# Refining a minibinder against a Gemmatimonadota flavin reductase family protein

Target sequence (possibly one domain of the protein): MAVAPAVFRHVLGHLAGGVTVVTTRDDAGRHHGLTATAVCSVSLDPPLVLASLEREANTHGIIERSGVFALNFLADTEREVAVRFATTPDDKFQDLAVTTAHTGSPLLQGAVAWCDCVVVKSVEAGDHTVFIGRVEAAEVRRPEEPRPLVHYAGRWATLCD

Starting binder sequence: SEYLEELIEEVLENIYESYGEEGYEIVEEALEDFIEKFGKSKKVLEYAFIFVESSFDILIDDGDISLEVFKRKIMKDYDDLSEELEKVLEKER

Predicted structure:
């Protein structure tokens, strides 16, 4: 028998994760996004990343349709942004400055780094879809060692020196 | 123990900050019912901590979902952990 969801989350929460906002845009050009930690690099050649998103999430269906997404890596000072994108308010982007690069997916101005991606493969995996994206553009905005926002065991954290 | 109670309160505060009052009330009410049903032993508090931690992690892992979906997942976690805890407590008799 498989482990219960609560036990699964309890164990996996001990894999410390950098907090990311995954963003996309819909056919009308409206911006969407969600907070996630299930992201990682996949390949250097071609340059691929993945994001694993729950199929019941609103942003999931939008990415399926748009075929694009961006990863926005949050700084420790952006806890309020992480909270905003982790819930379903109508105004997630209110008073947030964004830019775009190649796909139209919004790039959060406050993020420490970002990847702008085109979906090249999607894999259904249980109650999630793994979106594999080719990185069309990427930038580290603040290379002077900004501290990342981290999730660990039901808590927000960062790095210590 | 007092250490576990402090951890539970920390996670509940994070849930309030993330899900607002409605989401917090769903989790807090279920937690109170859990403690009332099973008592406040160290073993029960360990399971209560797993419950609240898992509730917060729904936000991070399954964000951008409706409050109704969140409540459904919370109640499944409650049922699963209650069933497991009942078995554990019966063996300790």
């Amino acid at each position: 028998m498989a482990v219960a969801p609560a036990v699964f989350r309890h164990v996996l929460g001990h894999l410390a994760g950098g907090v990311t906002v995954v963003t996309t845009r819909d056919d009308a050009g409206r911006h969407h996004g969600l907070t996630a930690t299930a992201v990682c690099s996949v390949s250097l050649d071609p340059p691929l990343v993945l994001a694993s998103l729950e199929r019941e999430a609103n942003t999931h269906g939008i990415i399926e349709r748009s075929g694009v997404f961006a990863l926005n890596f949050l700084a420790d000072t952006e806890r309020e942004v992480a909270v905003r994108f982790a819930t379903t308010p109508d105004d997630k982007f209110q008073d947030l400055a964004v830019t775009t690069a190649h796909t139209g997916s919004p790039l959060l101005q406050g993020a420490v780094a970002w990847c702008d991606c085109v979906v090249v493969k999607s894999v259904e995996a249980g109650d999630h879809t793994v979106f594999i994206g080719r990185v069309e553009a990427a930038e580290v905005r603040r290379p002077e060692e900004p501290r990342p926002l981290v999730h660990y065991a039901g808590r927000w954290a960062t790095l210590c020196d | 123990s007092e250490y576990l109670e402090e951890l539970i309160e920390e996670v509940l505060e994070n849930i309030y900050e993330s899900y607002g009052e409605e989401g917090y009330e769903i989790v807090e009410e279920a937690l109170e019912d859990f403690i009332e049903k099973f008592g406040k032993s160290k073993k029960v508090l360990e399971y209560a901590f797993i419950f609240v931690e898992s509730s917060f992690d729904i936000l991070i892992d399954d964000g951008d979902i409706s409050l109704e979906v969140f409540k459904r997942k919370i109640m499944k976690d409650y049922d699963d952990l209650s069933e497991e805890l009942e078995k554990v407590l019966e063996k300790e008799r």

The site spans the target's N-terminal helix (Ala6, Arg9, His10), its His151 to Trp156 segment, and a largely polar region around Asn58, Arg79 and Lys92. The 93-residue binder meets it with helices 1, 3 and 4 and the loop after helix 3.

All structures and binding changes here are computational predictions, unconfirmed by measurement. Each mutant is made from, and compared with, the template: the best design so far.

## 1. Serine 54 to proline, isoleucine 58 to leucine

On helix 3, Ser54 touches target Ala6 and hydrogen-bonds to target Arg9, which Ile58 also contacts. These swaps are likely, relative to the template, very detrimental to binding. No reliable bound arrangement emerges. Proline may disrupt the helix, though neither swap is tested alone.

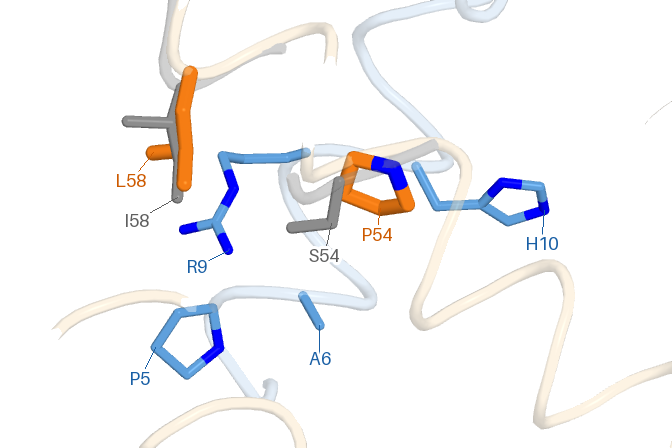
Serine 54 to proline and isoleucine 58 to leucine near target Ala6 and Arg9, with old side chains gray, new ones orange and target residues blue. Each close-up shows one of several predicted models, with close polar atoms joined by dashes; the discussion ignores those that don't recur across predictions.

## 2. Aspartate 57 to tyrosine

Asp57, on helix 3, lies against target Arg9 and hydrogen-bonds to target His151. The swap appears beneficial to predicted binding and enters the template. Tyr57 still touches both and reaches target Leu12 and Gly13, suggesting that the ring fills space aspartate leaves empty.

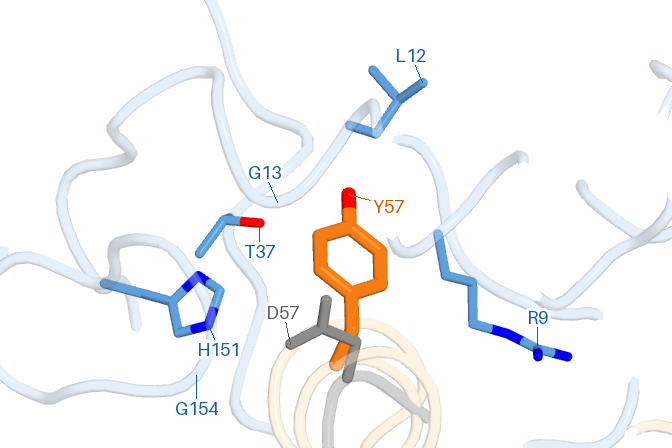
Aspartate 57 to tyrosine among target Arg9, Leu12, Gly13 and His151.

## 3. Valine 69 to lysine, aspartate 77 to isoleucine

Let's talk about two helix 4 swaps. Val69 touches target Glu56, while Asp77 touches target Ala6 and forms a salt bridge with target Arg9. The pair is predicted to hurt binding badly. The mutant cannot be placed with confidence; removing the charge partner of target Arg9 is one possible cause.

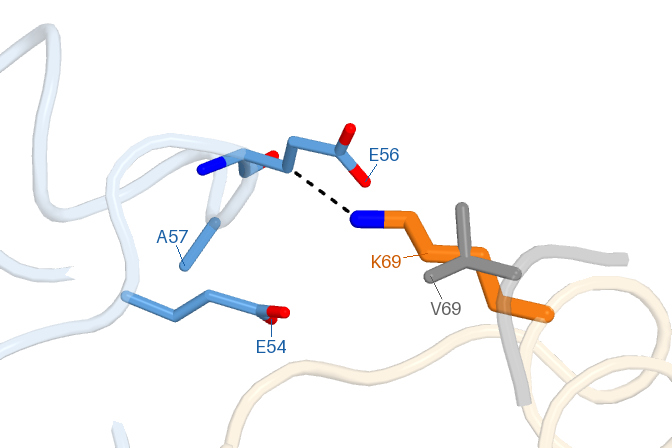
Valine 69 to lysine near target Glu54, Glu56 and Ala57.

## 4. Glutamate 10 to serine, aspartate 64 to asparagine

Glu10, on helix 1, touches target Arg155. In the loop, Asp64 rests on target Leu34, hydrogen-bonds to target Asn58 and Thr59, and pairs with target Lys92. This mutant is expected to lose affinity. Both new residues only graze the target, so either set of lost contacts could be responsible.

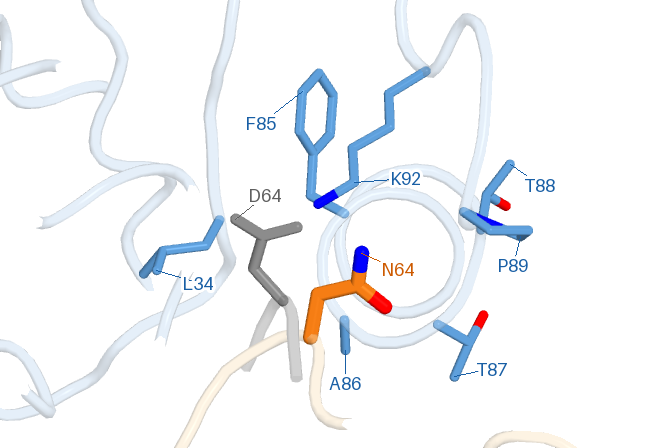
Aspartate 64 to asparagine near target Leu34, Ala86 and Lys92.

## 5. Aspartate 62 to arginine, lysine 76 to valine

Loop residue Asp62 touches target Glu54 and hydrogen-bonds to target His128; Lys76, on helix 4, brushes target Pro5. The mutant is predicted to bind worse. Arg62 loses the hydrogen bond, Val76 makes no lasting contact, and binder Asp64 loses part of its network. The long arginine may displace the loop.

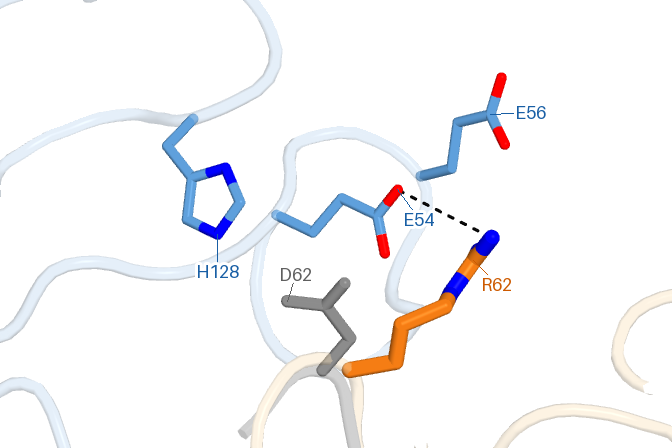
Aspartate 62 to arginine near target Glu54, Glu56 and His128.

## 6. Isoleucine 58 to tyrosine

Ile58, on helix 3, leans on target Arg9. The swap is likely very detrimental to binding. Tyr58 keeps that contact and adds a hydrogen bond, while binder Tyr57 loses touch with target Leu12. These small shifts do not explain so large a drop.

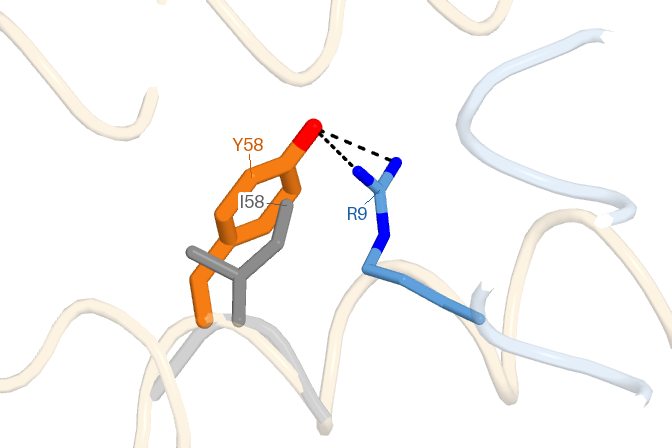
Isoleucine 58 to tyrosine beside target Arg9.

## 7. Leucine 7 to lysine, tyrosine 19 to arginine

On helix 1, Leu7 has no consistent target contact and Tyr19 rests on target Thr87. The pair appears beneficial to modelled binding, and both swaps are kept. Yet Lys7 approaches the similarly charged target Arg155, and Arg19 only skims the surface. The gain may be indirect, since binder Gly63 acquires a backbone hydrogen bond with target Thr35.

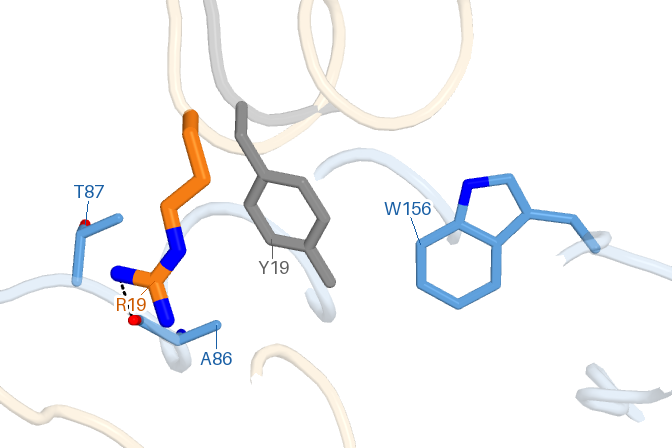
Tyrosine 19 to arginine near target Ala86, Thr87 and Trp156.

## 8. Glutamate 17 to lysine, glutamate 53 to aspartate

Consider Glu17 on helix 1, salt-bridged to target Arg79, and Glu53 on helix 3, which hydrogen-bonds to target His10 and touches target Ala153. Swapping both is predicted to help binding, giving a new template. Asp53 keeps its bond, settles against target His10 and bonds to the backbone of target Gly154. That closer fit may outweigh placing Lys17 near the positive target Arg79.

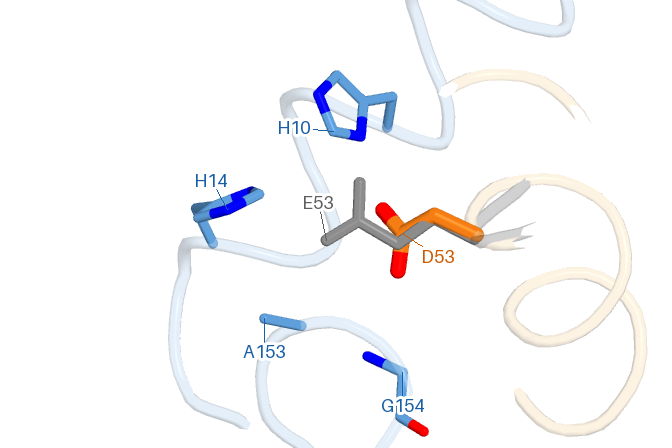
Glutamate 53 to aspartate near target His10, Ala153 and Gly154.

## 9. Aspartate 64 to glycine, lysine 87 to glutamate

Asp64 ties the loop to target Leu34, Asn58, Thr59 and Lys92; Lys87, on helix 4, has no steady partner. The mutant is expected to lose much of its affinity. Gly64 makes only a backbone bond with target Ala86, and Glu87 stays unengaged. In this template, the lost loop network is the likelier cause.

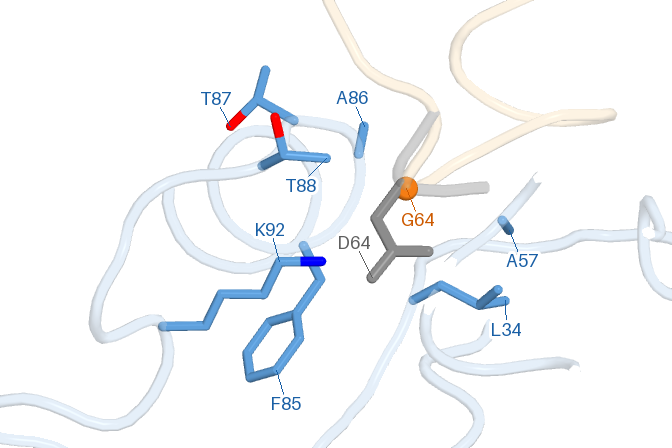
Aspartate 64 to glycine near target Leu34, Ala86 and Lys92.

## 10. Tyrosine 57 to phenylalanine, isoleucine 58 to threonine, aspartate 77 to lysine, glutamate 84 to valine

Tyr57 and Ile58 on helix 3 and Asp77 on helix 4 all contact target Arg9, while Glu84, further along helix 4, grazes target Val7. The mutant is predicted to bind far worse. Phe57 retains the ring's contacts, Thr58 and Val84 hardly reach the target, and Lys77 sets a positive charge beside target Arg9. Repulsion plausibly contributes, but the four swaps cannot be separated.

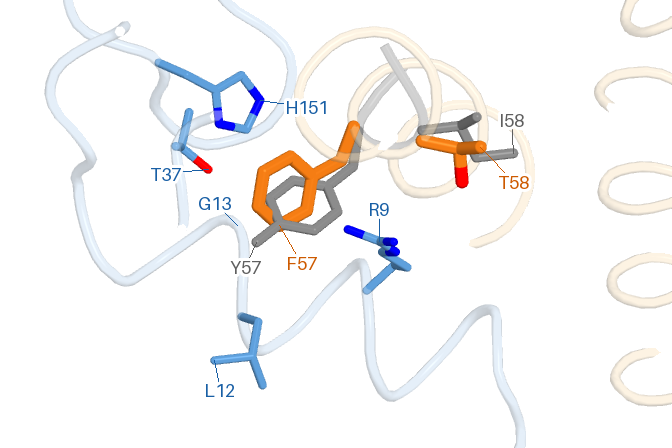
Tyrosine 57 to phenylalanine and isoleucine 58 to threonine near target Arg9, Leu12 and His151.

## 11. Asparagine 14 to aspartate, arginine 19 to tyrosine, lysine 43 to threonine, alanine 48 to valine

On helix 1, Asn14 bonds to the backbone of target Gly154 and Arg19 skims target Ala86 and Thr87. Lys43 and Ala48, on helix 3, lack stable target contacts. Together the swaps are likely beneficial for binding, and all four carry forward.

Asp14 forms a salt bridge with target Arg79, touches target Val83 and hydrogen-bonds to target Trp156. The restored Tyr19 rests on target Thr87 and bonds to the backbone of target Ala86. Thr43 and Val48 remain unengaged, so a better seated helix 1 is a reasonable inference.

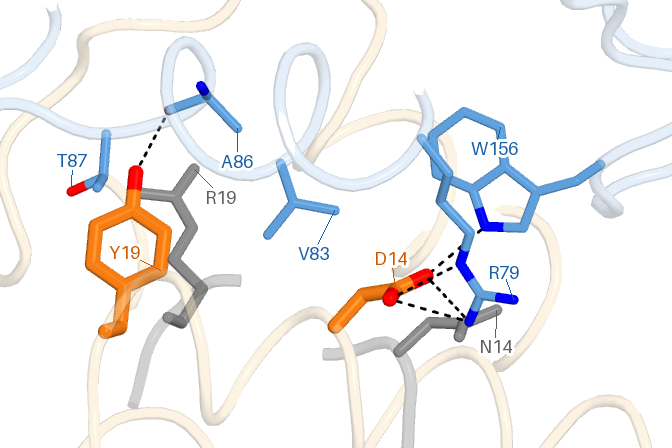
Asparagine 14 to aspartate and arginine 19 to tyrosine near target Arg79, Thr87 and Trp156, with the old binder laid onto the new pose.

## 12. Serine 54 to lysine, isoleucine 58 to serine, isoleucine 60 to alanine, isoleucine 65 to methionine

On helix 3, Ser54 and Ile58 contact target Arg9, and Ile60 nestles against target Thr37, His151 and Trp156. Loop residue Ile65 touches target Ala57. The set appears highly detrimental to predicted binding. No dependable complex forms, perhaps because nonpolar contact shrinks while a lysine arrives near target Arg9.

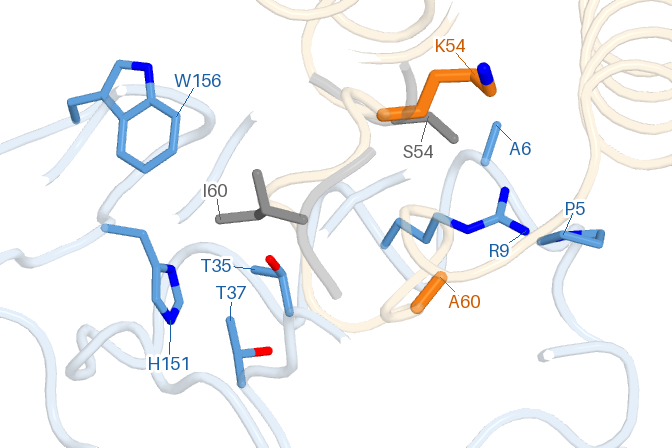
Isoleucine 60 to alanine and serine 54 to lysine near target Arg9, His151 and Trp156, with the mutant laid onto the template's pose.

## 13. Serine 18 to tyrosine, glycine 63 to leucine

Let's turn to two small residues. Ser18, on helix 1, bonds to the backbone of target Val83, and the loop's Gly63 to that of target Thr35. Enlarging both is predicted to hurt binding severely. Tyr18 bonds to the backbone of target Glu80 instead, and Leu63 trades its bond for contact with target Ala57. Binder Asp14, Tyr19 and Leu59 also lose contacts, suggesting that the bulk shifts the fit.

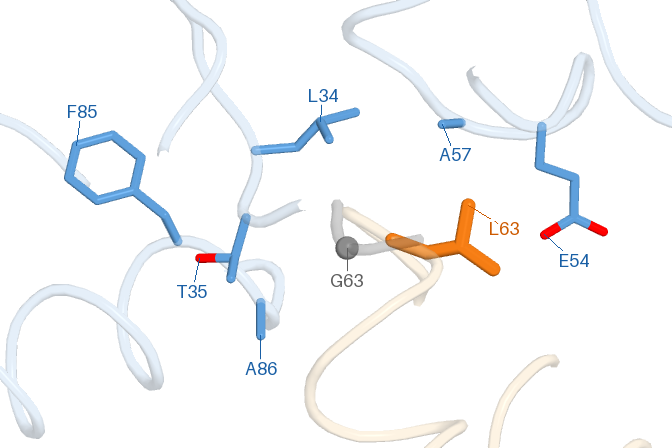
Glycine 63 to leucine near target Leu34, Thr35 and Ala57.

## 14. Aspartate 61 to glycine, aspartate 64 to glycine

Asp61, ending helix 3, hydrogen-bonds to target Thr37, while Asp64 holds its loop network. The mutant is expected to roughly keep its affinity, and the template stays. Gly61 bonds through its backbone to target Thr37, Gly64 to target Asn58 and Ala86, and binder Ile60 gains contacts. Unlike in mutant 9, the link to target Asn58 survives, so backbone contacts may compensate here for the missing side chains.

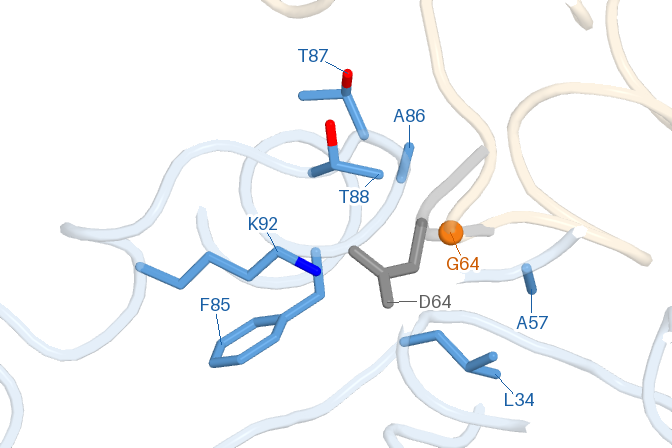
Aspartate 64 to glycine near target Leu34, Ala57 and Ala86.

## 15. Aspartate 61 to glycine, glutamate 84 to leucine

Asp61 bonds to target Thr37, and Glu84, on helix 4, has no regular partner. The mutant is predicted to bind about as well and is not adopted. Both new residues make only glancing contact, but binder Ile60 gains a backbone bond with target Ala36, which may offset the lost one.

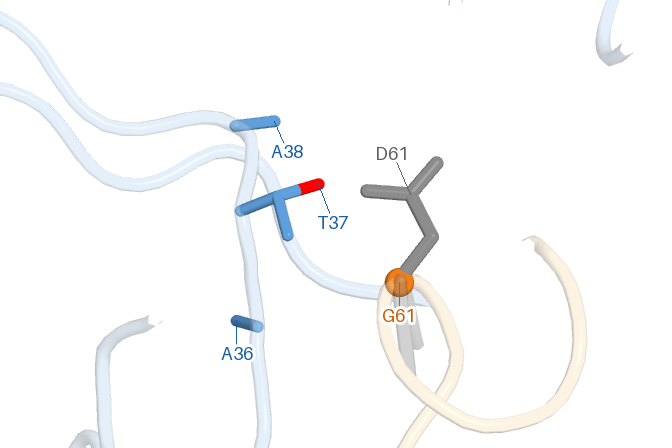
Aspartate 61 to glycine near target Ala36, Thr37 and Ala38.

## 16. Aspartate 77 to glutamate

Asp77, on helix 4, touches target Ala6 and pairs with target Arg9. The swap is likely very detrimental to binding. Glu77 keeps both interactions, yet binder Asp53 and Ser54 lose close contact with the target's N-terminal helix. The extra methylene may hold the surfaces apart, so matching the charge seems insufficient.

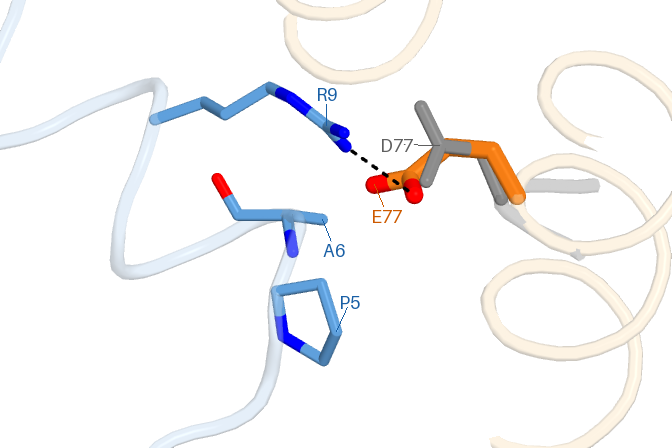
Aspartate 77 to glutamate near target Pro5, Ala6 and Arg9.

## 17. Lysine 7 to arginine, aspartate 64 to asparagine

Lys7, on helix 1, bonds to the backbone of target Ala153 and touches target Arg155; Asp64's loop network includes a salt bridge with target Lys92. The pair appears strongly detrimental to computed binding. Arg7 keeps its bond but brings its charge close to target Arg155. Asn64 retains the hydrogen bonds without the salt bridge, and binder Gly63 loses its bond to target Thr35. Either swap could be at fault.

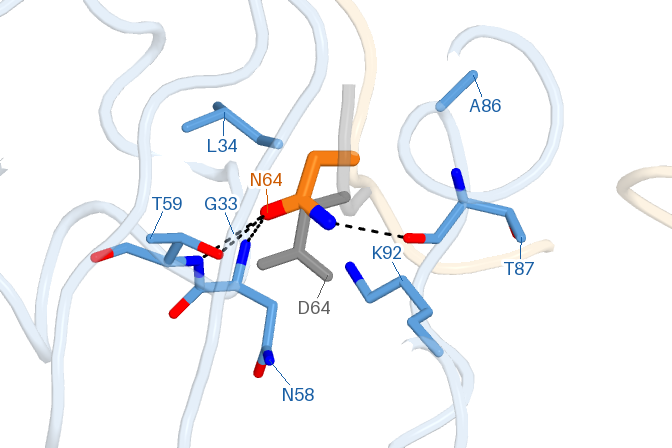
Aspartate 64 to asparagine near target Asn58, Thr59 and Lys92.

## 18. Isoleucine 65 to valine, arginine 72 to glutamine

Take the loop's Ile65, touching target Ala57, and helix 4's Arg72, salt-bridged to target Glu56. Swapping both leaves predicted binding about the same, and the template stands. Gln72 lets go, but Val65 touches target Glu56 and binder Lys73 takes over the salt bridge, probably compensating.

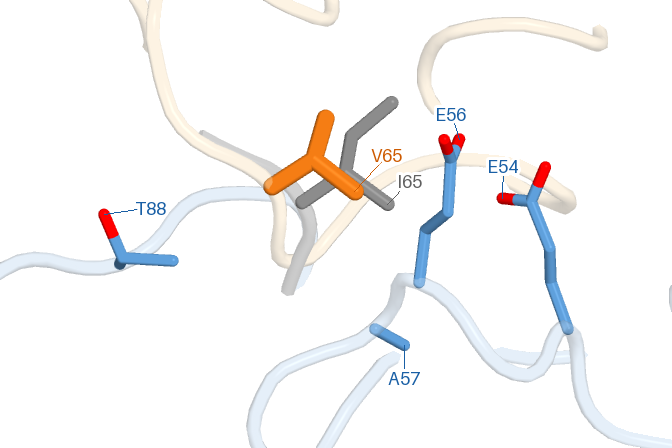
Isoleucine 65 to valine near target Glu54, Glu56 and Ala57.

## The resulting design

Mutant 11 is the overall best, with predicted binding far better than the start. It differs from the starting binder by Lys7, Asp14, Lys17, Thr43, Val48, Asp53 and Tyr57.

Final binder sequence: SEYLEEKIEEVLEDIYKSYGEEGYEIVEEALEDFIEKFGKSKTVLEYVFIFVDSSFYILIDDGDISLEVFKRKIMKDYDDLSEELEKVLEKER

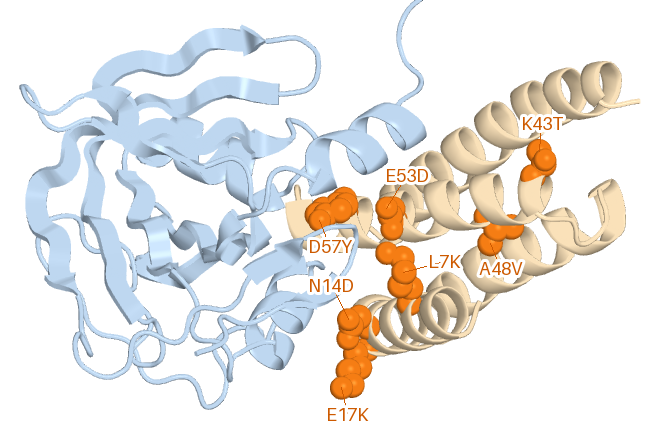
The final complex, with the target pale blue, the binder pale orange and side chains that differ from the start as orange spheres.

## What this target wants

The predictions favor a close fit of helices 3 and 4 around target Arg9, His10 and His151. Single swaps support a tyrosine ring at binder position 57, isoleucine over tyrosine at 58, and the shorter acid, aspartate, at 77. Combined swaps and contacts suggest a short acid at 53, a small polar residue at 54, and nonpolar bulk at 56 and 60.

On helix 1, the favored design places Asp14 by target Arg79 and Tyr19 on target Thr87. In the loop, it retains Asp62, Gly63 and Asp64, although glycine at 64 is tolerated in one mutant that also has glycine at 61. Binder positions 61, 65, 72 and 84 look more permissive.

The predictions disfavor mutants with proline at 54, lysine at 54 or 77 beside target Arg9, asparagine at 64, or added bulk at 18, 62 and 63, though each of these is seen only alongside other swaps.